# Minibinder design against a DUF3077 domain-containing protein from Gammaproteobacteria

Target sequence: MVKCEKKPLFVPLSPASQAVGENVLFFNANASMDAVYECANARFQAIINLLDMLHEFKSSSPNNAAVVSSVASFLLNDANTLFEELSGLALSYDKSQLDV

Starting binder: SRFLRRIRRTRRSNLRRARRLIIRILREIAEESDDEAVREAARAAIAEAEEEEEEEEEEEDSSGSARQLIRLSRQLEQLFRAMSRMEQ

Predicted structure:
């Protein structure tokens, strides 16, 4: 049980999210699993909405569609990083429950 | 574990839905673009994704599907940039 470990642990986002050769953007890996889940899921919902809108725009403005696609890619990289962390946290939790 | 299964199910559902939307857009590009190179690139992206889907459907953690989706989104952006250059 790790109730007292709520100090932030800042882990860098993927290199694709940084756009530069050093880490500027981080997330709090010590946030609760529910908080990480909601953040990741919110980003996926935004991605789905962008892709739906992109389907409507594509023939009228390819340049704007490219810009929207770029934003969706950034969100996707971030959501993926959060889900990877969440999966690792869930596996660690399961292991600690087996060690009773 | 209940929580791990919920996380995996949600991730798989999200990835599949996003993938389906991108593939639909790519199919429309492959059918509607005036540029043969763009049409061919769209068809190639779809074919690559369909090959990888077979392997990724066996994964419990969806890591392969996530990498595929990220690649697809970049391919889509590049196609729109190519279309923009041809139409301007």
């Amino acid at each position: 049980m790790v109730k007292c470990e709520k100090k932030p642990l800042f882990v860098p986002l993927s290199p694709a999210s940084q756009a530069v050769g050093e880490n500027v953007l981080f997330f709090n890996a010590n946030a609760s699993m529910d908080a990480v889940y909601e953040c990741a899921n919110a980003r996926f919902q935004a991605i789905i909405n962008l892709l739906d809108m992109l389907h409507e725009f594509k023939s009228s403005s390819p340049n704007n569609a490219a810009v929207v696609s770029s934003v969706a890619s950034f969100l996707l990289n971030d959501a993926n990083t959060l889900f990877e962390e969440l999966s690792g946290l869930a596996l660690s939790y399961d292991k600690s429950q087996l060690d009773v | 574990s209940r929580f791990l299964r919920r996380i995996r199910r949600t991730r798989r559902s999200n990835l599949r839905r996003a993938r389906r939307l991108i593939i639909r857009i790519l199919r429309e590009i492959a059918e509607e673009s005036d540029d043969e190179a763009v049409r061919e690139a769209a068809r190639a992206a779809i074919a690559e994704a369909e090959e990888e889907e077979e392997e990724e459907e066996e994964e419990e953690d969806s890591s392969g599907s996530a990498r595929q989706l990220i690649r697809l989104s970049r391919q889509l952006e590049q196609l729109f940039r190519a279309m923009s250059r041809m139409e301007q």

All structures and binding effects described here are computed predictions, not experimental measurements.

## 1. L21K/L69S/E77A/F80I

Introducing L21K/L69S/E77A/F80I into the starting binder, the first baseline, sharply lowers its predicted affinity. Binder K21 gains a salt bridge to target D52, but the third helix gives up much of its packing. S69 trades target L76 for a hydrogen bond to N80, A77 loses target S69 and S70, and I80 leaves target L54, K58, A65 and A66 for S69. These losses plausibly outweigh the new bridge.

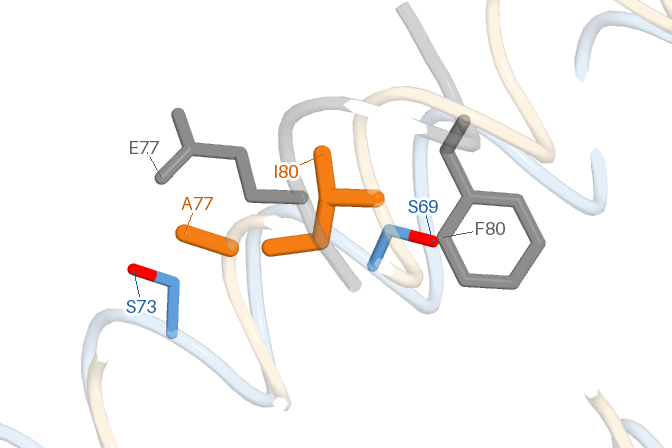
F80I and E77A near target S69 and S73, with the old binder overlaid on the new pose, old side chains gray, new ones orange and target residues blue. These views use one predicted model apiece and draw its polar contacts as dashes; the description keeps to bonds found in a majority of the models.

## 2. R11A/L69A/I70K/F80W

When R11A/L69A/I70K/F80W is introduced into the baseline, predicted binding declines steeply. The mutant cannot be placed reliably, so its contacts are unknown. In the baseline, binder R11 engages target N80, F83 and E84, while L69 and I70 cover target L76. Removing these side chains while enlarging F80 may disturb too much at once.

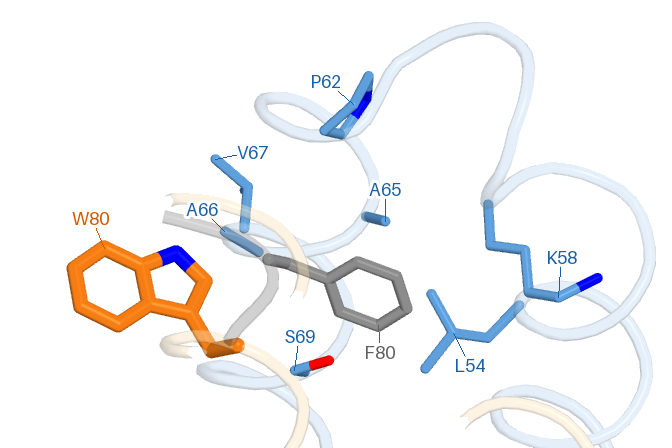
F80W, overlaid on the earlier pose, near target L54, K58, P62, A65 and A66.

## 3. L4I/L69A

The L4I/L69A form is predicted to perform far worse than the baseline. In the first helix, binder I4 keeps target A90 but exchanges L91 for D94. A69 no longer reaches target L76, and salt bridges to target E84 and K58 disappear. Both mutations give up a leucine-to-leucine contact, and either could be responsible.

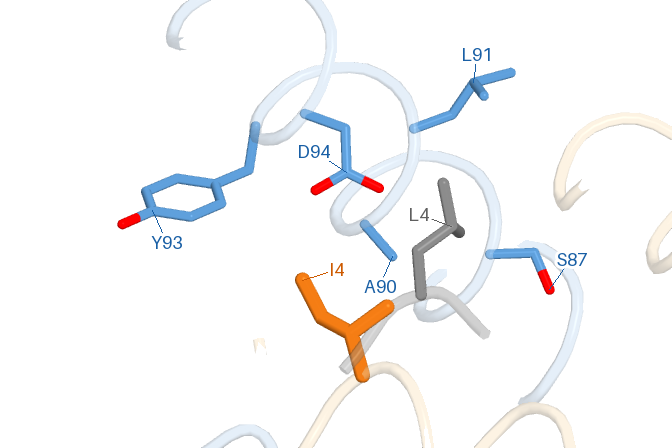
L4I near target A90, L91 and D94.

## 4. E28L/E32K

Per the model, E28L/E32K probably lowers affinity. Binder E28 forms a hydrogen bond with target H55 and a salt bridge with K58; leucine can make neither and only grazes H55. K32 loses the glutamate's faint contact with target K58 and may add charge repulsion.

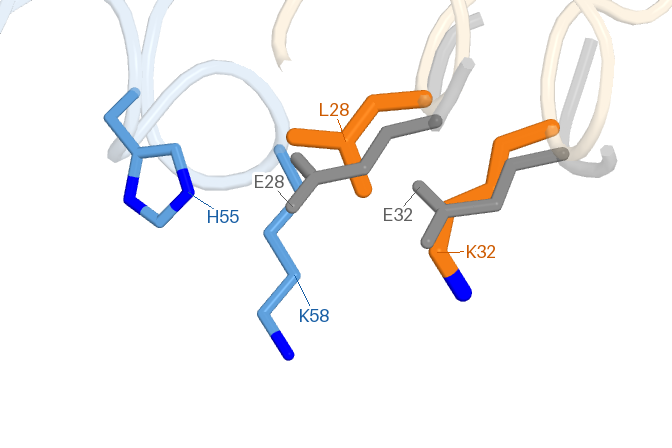
E28L and E32K near target H55 and K58.

## 5. L15I/E28S

Introducing L15I/E28S raises predicted affinity, and this mutant becomes the baseline. Binder I15 meets target F44 much as leucine does. S28 has no stable contact, and binder R24 loses its hydrogen bond to target H55. The contacts do not explain the gain, but E28's bonds appear dispensable, so their loss alone is unlikely to explain mutant 4.

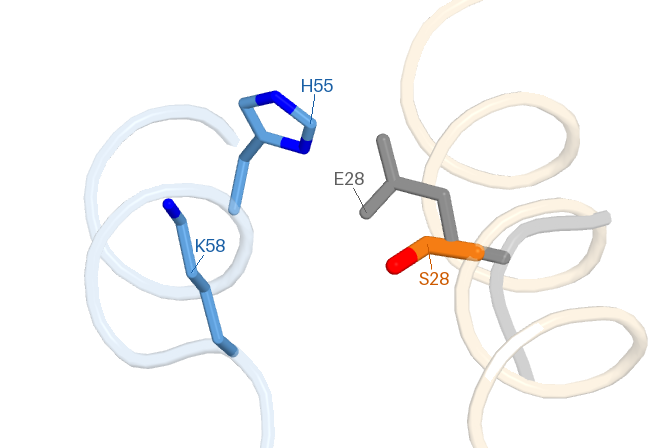
E28S near target H55 and K58.

## 6. F3L/R5Q/N14L/A18T

With F3L/R5Q/N14L/A18T added to the baseline, predicted binding improves, and all four mutations carry forward. Binder L14 trades asparagine's hydrogen bond to target N41 for packing against F83, while keeping F44. Leucine should suit this aromatic patch.

Binder L3 keeps target M33 and exchanges L86 for A90 and Y93. T18 brushes target F44 and I47 as well as I48 and L51, while position 5 stays out of contact. Better nonpolar coverage is a plausible cause, though no mutation is tested alone.

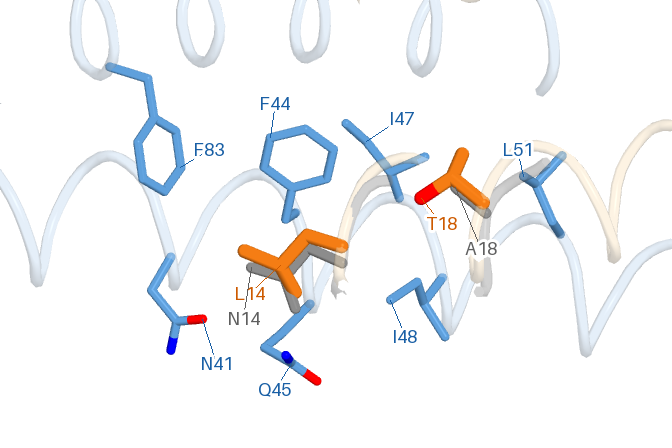
N14L and A18T near target N41, F44, I47, I48, L51 and F83.

## 7. S13R/A66G

Against the target, S13R/A66G is expected to perform far worse than the baseline. Binder position 13 makes no stable contact either way, and G66 loses only a faint touch on target N80, so local contacts explain little. Glycine may loosen the third helix. Elsewhere, salt bridges to target E84 and D52 are lost.

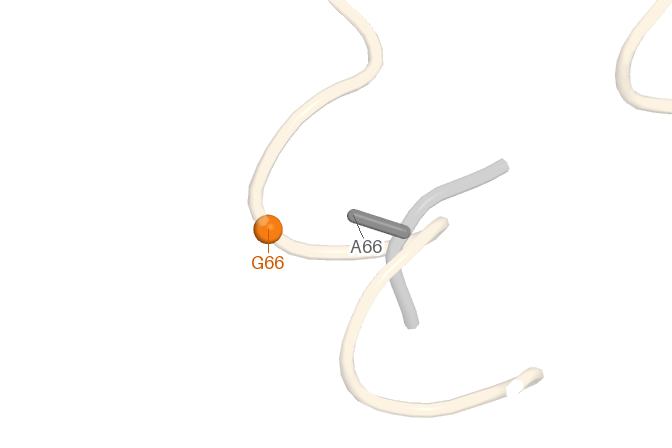
A66G, with the old binder overlaid on the new pose and no target residue close enough to draw.

## 8. L21A/S73Q

The model indicates that L21A/S73Q probably reduces affinity. Binder A21 still touches target L51 but falls short of I48. Binder Q73 rests against target L76, giving up the serine's hydrogen bond to the target's own S73. Thinner hydrophobic packing and the missing bond could both contribute.

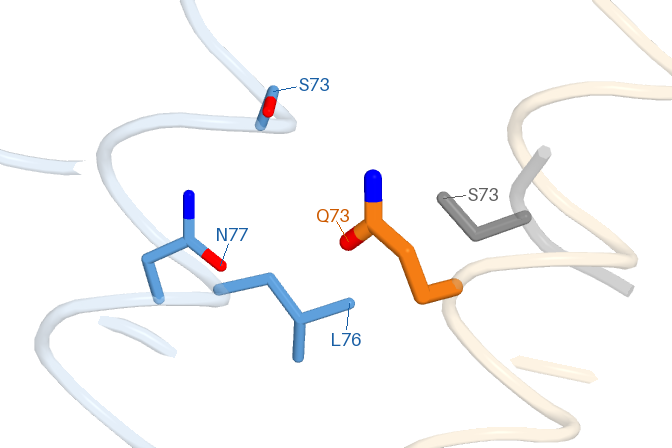
S73Q near target S73, L76 and N77, with the old binder overlaid on the new pose.

## 9. I25F/E32L/E77H/E87D

Introducing I25F/E32L/E77H/E87D lowers predicted affinity. Binder H77 adds hydrogen bonds to target S69 and the A66 backbone. However, F25 keeps target L54 while exchanging L51 for H55, and binder I22 also loses L51. The shorter D87 only skims target P62, and L32 loses a marginal contact with K58. Reduced coverage of target L51 may matter more than the added bonds.

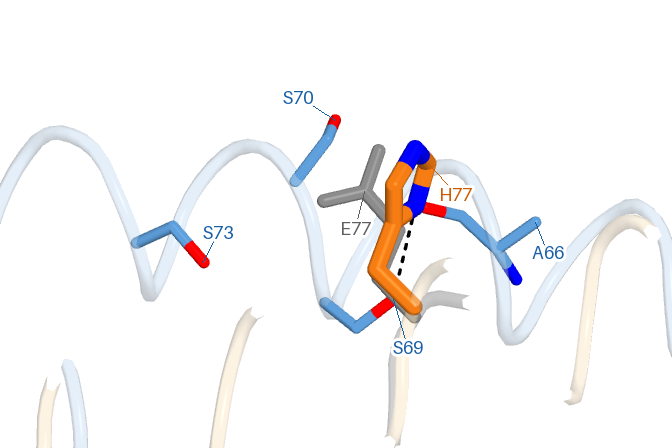
E77H near target A66, S69, S70 and S73.

## 10. L69Y/F80Y

When L69Y/F80Y enters the baseline, modelled binding drops sharply. Binder Y69 keeps target L76 and adds F44, while Y80 retains target A65 and A66. Binder S63 loses its hydrogen bond to target E84, but the contacts hardly account for so large a decline. Crowding or poorly satisfied tyrosine hydroxyls are possible causes.

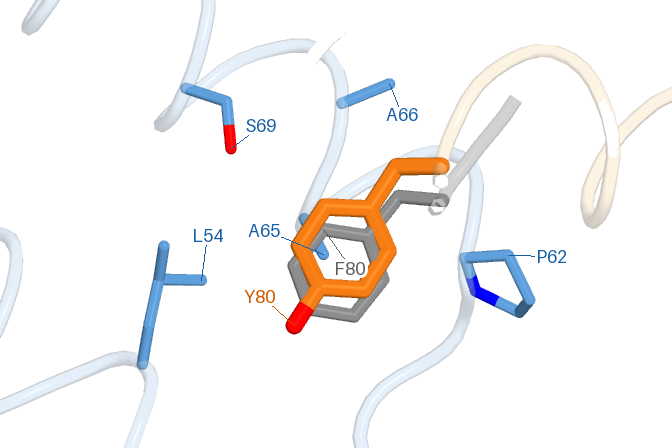
F80Y near target L54, P62, A65, A66 and S69.

## 11. I15H/E32A

The I15H/E32A form is predicted to perform on a par with the baseline and is not carried forward. Binder H15 lies against target F44, which isoleucine only grazes in the current baseline. A32 gives up the faint contact with target K58. Both positions seem peripheral enough to tolerate these changes.

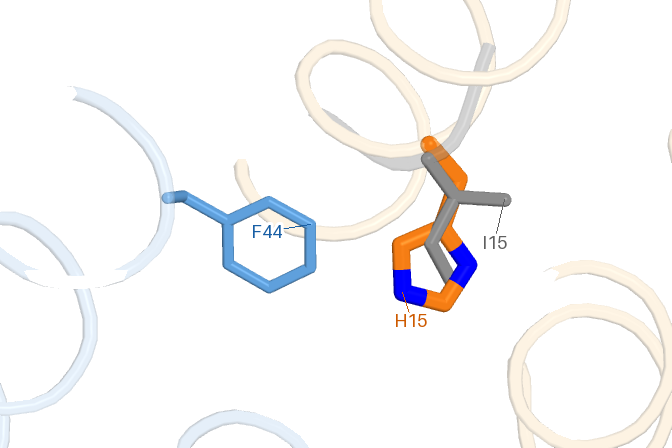
I15H beside target F44.

## 12. L3K/R11M/L14F/R17W

Per the model, L3K/R11M/L14F/R17W probably lowers affinity by a wide margin, and the pose shifts. Binder K3 abandons target M33, A90 and Y93. M11 packs against target Y37, F44 and F83 but cannot reproduce arginine's bonds to N80 and E84. F14 leaves target F83 for N41, Q45 and I48 while keeping F44, and W17 stays on I48. The added hydrophobic bulk apparently cannot make up for the lost anchors.

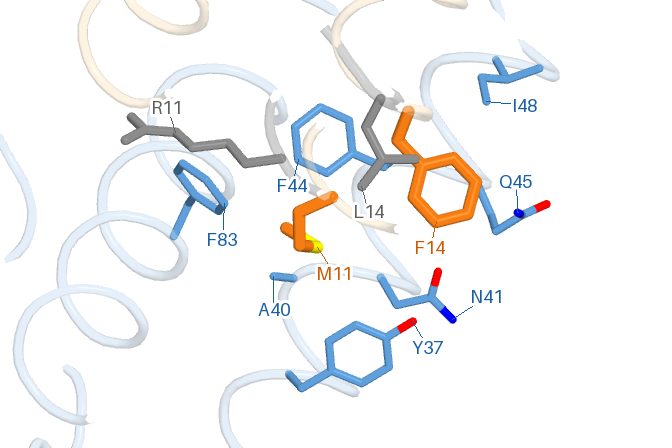
R11M and L14F near target Y37, N41, F44, Q45, I48 and F83.

## 13. I25V/I70T

Introducing I25V/I70T greatly lowers predicted affinity. Binder V25, like F25 earlier, contacts target L54 and H55 but misses L51. The smaller, more polar T70 loses target L76, N77 and N80, and hydrogen bonds to target S73, N80 and E84 also disappear. Isoleucine seems to fit both sites better, though their effects cannot be separated.

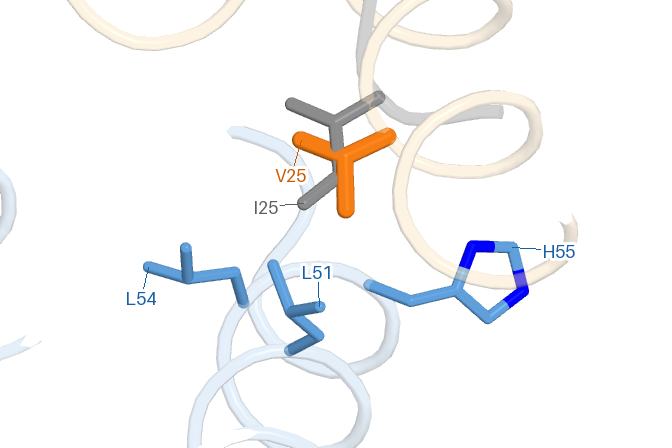
I25V near target L51, L54 and H55.

## 14. L69V/E77N

With L69V/E77N in the baseline, predicted binding holds steady, and neither mutation is kept. Binder V69 still reaches target L76, unlike serine or alanine, suggesting that a medium-sized aliphatic side chain suffices. N77 keeps target S70 and hydrogen-bonds to target S69 and the A66 backbone, with no evident net benefit.

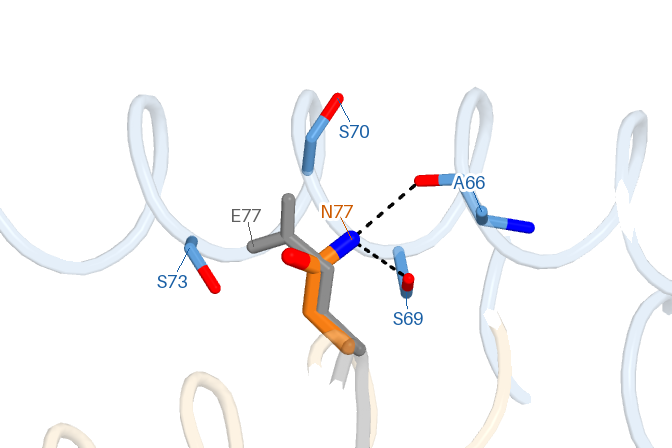
E77N near target A66, S69, S70 and S73.

## 15. R24N/I70N

Against the target, R24N/I70N is expected to perform much worse than the baseline. Neutral binder N24 loses arginine's salt bridge to target D52 and only grazes H55. N70, like T70, loses target L76, N77 and N80. Every polar replacement of binder I70 accompanies a large decline, though always alongside other mutations.

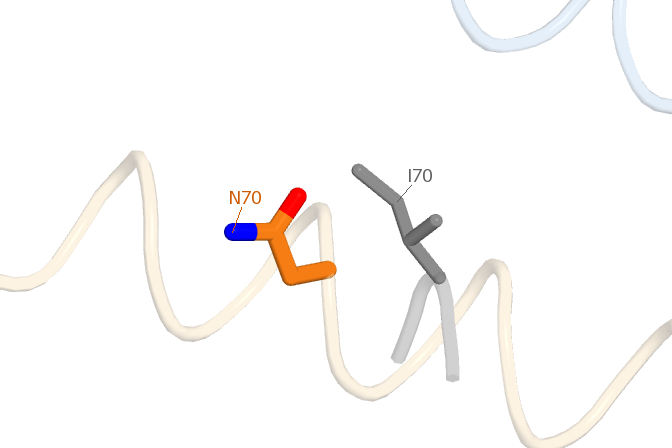
I70N, with the old binder overlaid on the new pose and no target residue close enough to draw.

## 16. R2Q/S73R

The model indicates that R2Q/S73R probably cuts affinity sharply. Binder position 2 only brushes target D94 with either side chain. Binder R73 loses the hydrogen bond to target S73 and makes only glancing contact with target L76 and N77. Together with S73Q, this suggests that long side chains fit poorly here.

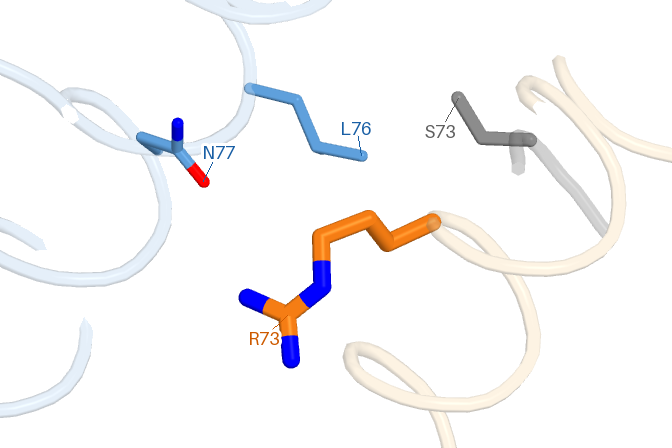
S73R near target L76 and N77, with the old binder overlaid on the new pose.

## What the predictions favor

The best design is mutant 6, carrying F3L/R5Q/N14L/L15I/A18T/E28S relative to the start. It is predicted to bind better than the starting binder, with a confidently modelled interface.

Final binder: SRLLQRIRRTRRSLIRRTRRLIIRILRSIAEESDDEAVREAARAAIAEAEEEEEEEEEEEDSSGSARQLIRLSRQLEQLFRAMSRMEQ

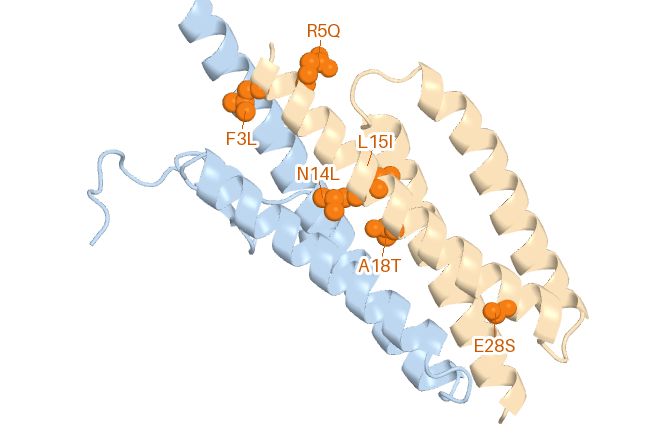
The final complex, with the target pale blue, the binder pale orange and side chains that differ from the start as orange spheres.

Because mutations are always combined, the preferences at individual positions are inferences.

Along the binder's first helix, the predictions favor an aliphatic stripe: L3 and L4 against target M33, A90, L91 and Y93, I7 and L14 around target F83, and L21, I22 and I25 around target L51. Arginines flank it, with R11 pairing with target E84 and R24 with target D52.

On the third helix, they favor leucine or valine at 69 and isoleucine at 70 to cover target L76, a small serine at 73 facing target S73, and phenylalanine at 80 against target A65 and A66. Binder position 77 accepts glutamate or asparagine, position 15 tolerates histidine, and the acids at 28 and 32 appear dispensable.

The predictions disfavor alanine, serine or tyrosine at binder position 69, polar residues at 70, long side chains at 73, glycine at 66, and replacing R11, R24, I25 or F80. Extra hydrogen bonds or aromatic bulk do not appear to compensate for disturbing the existing fit.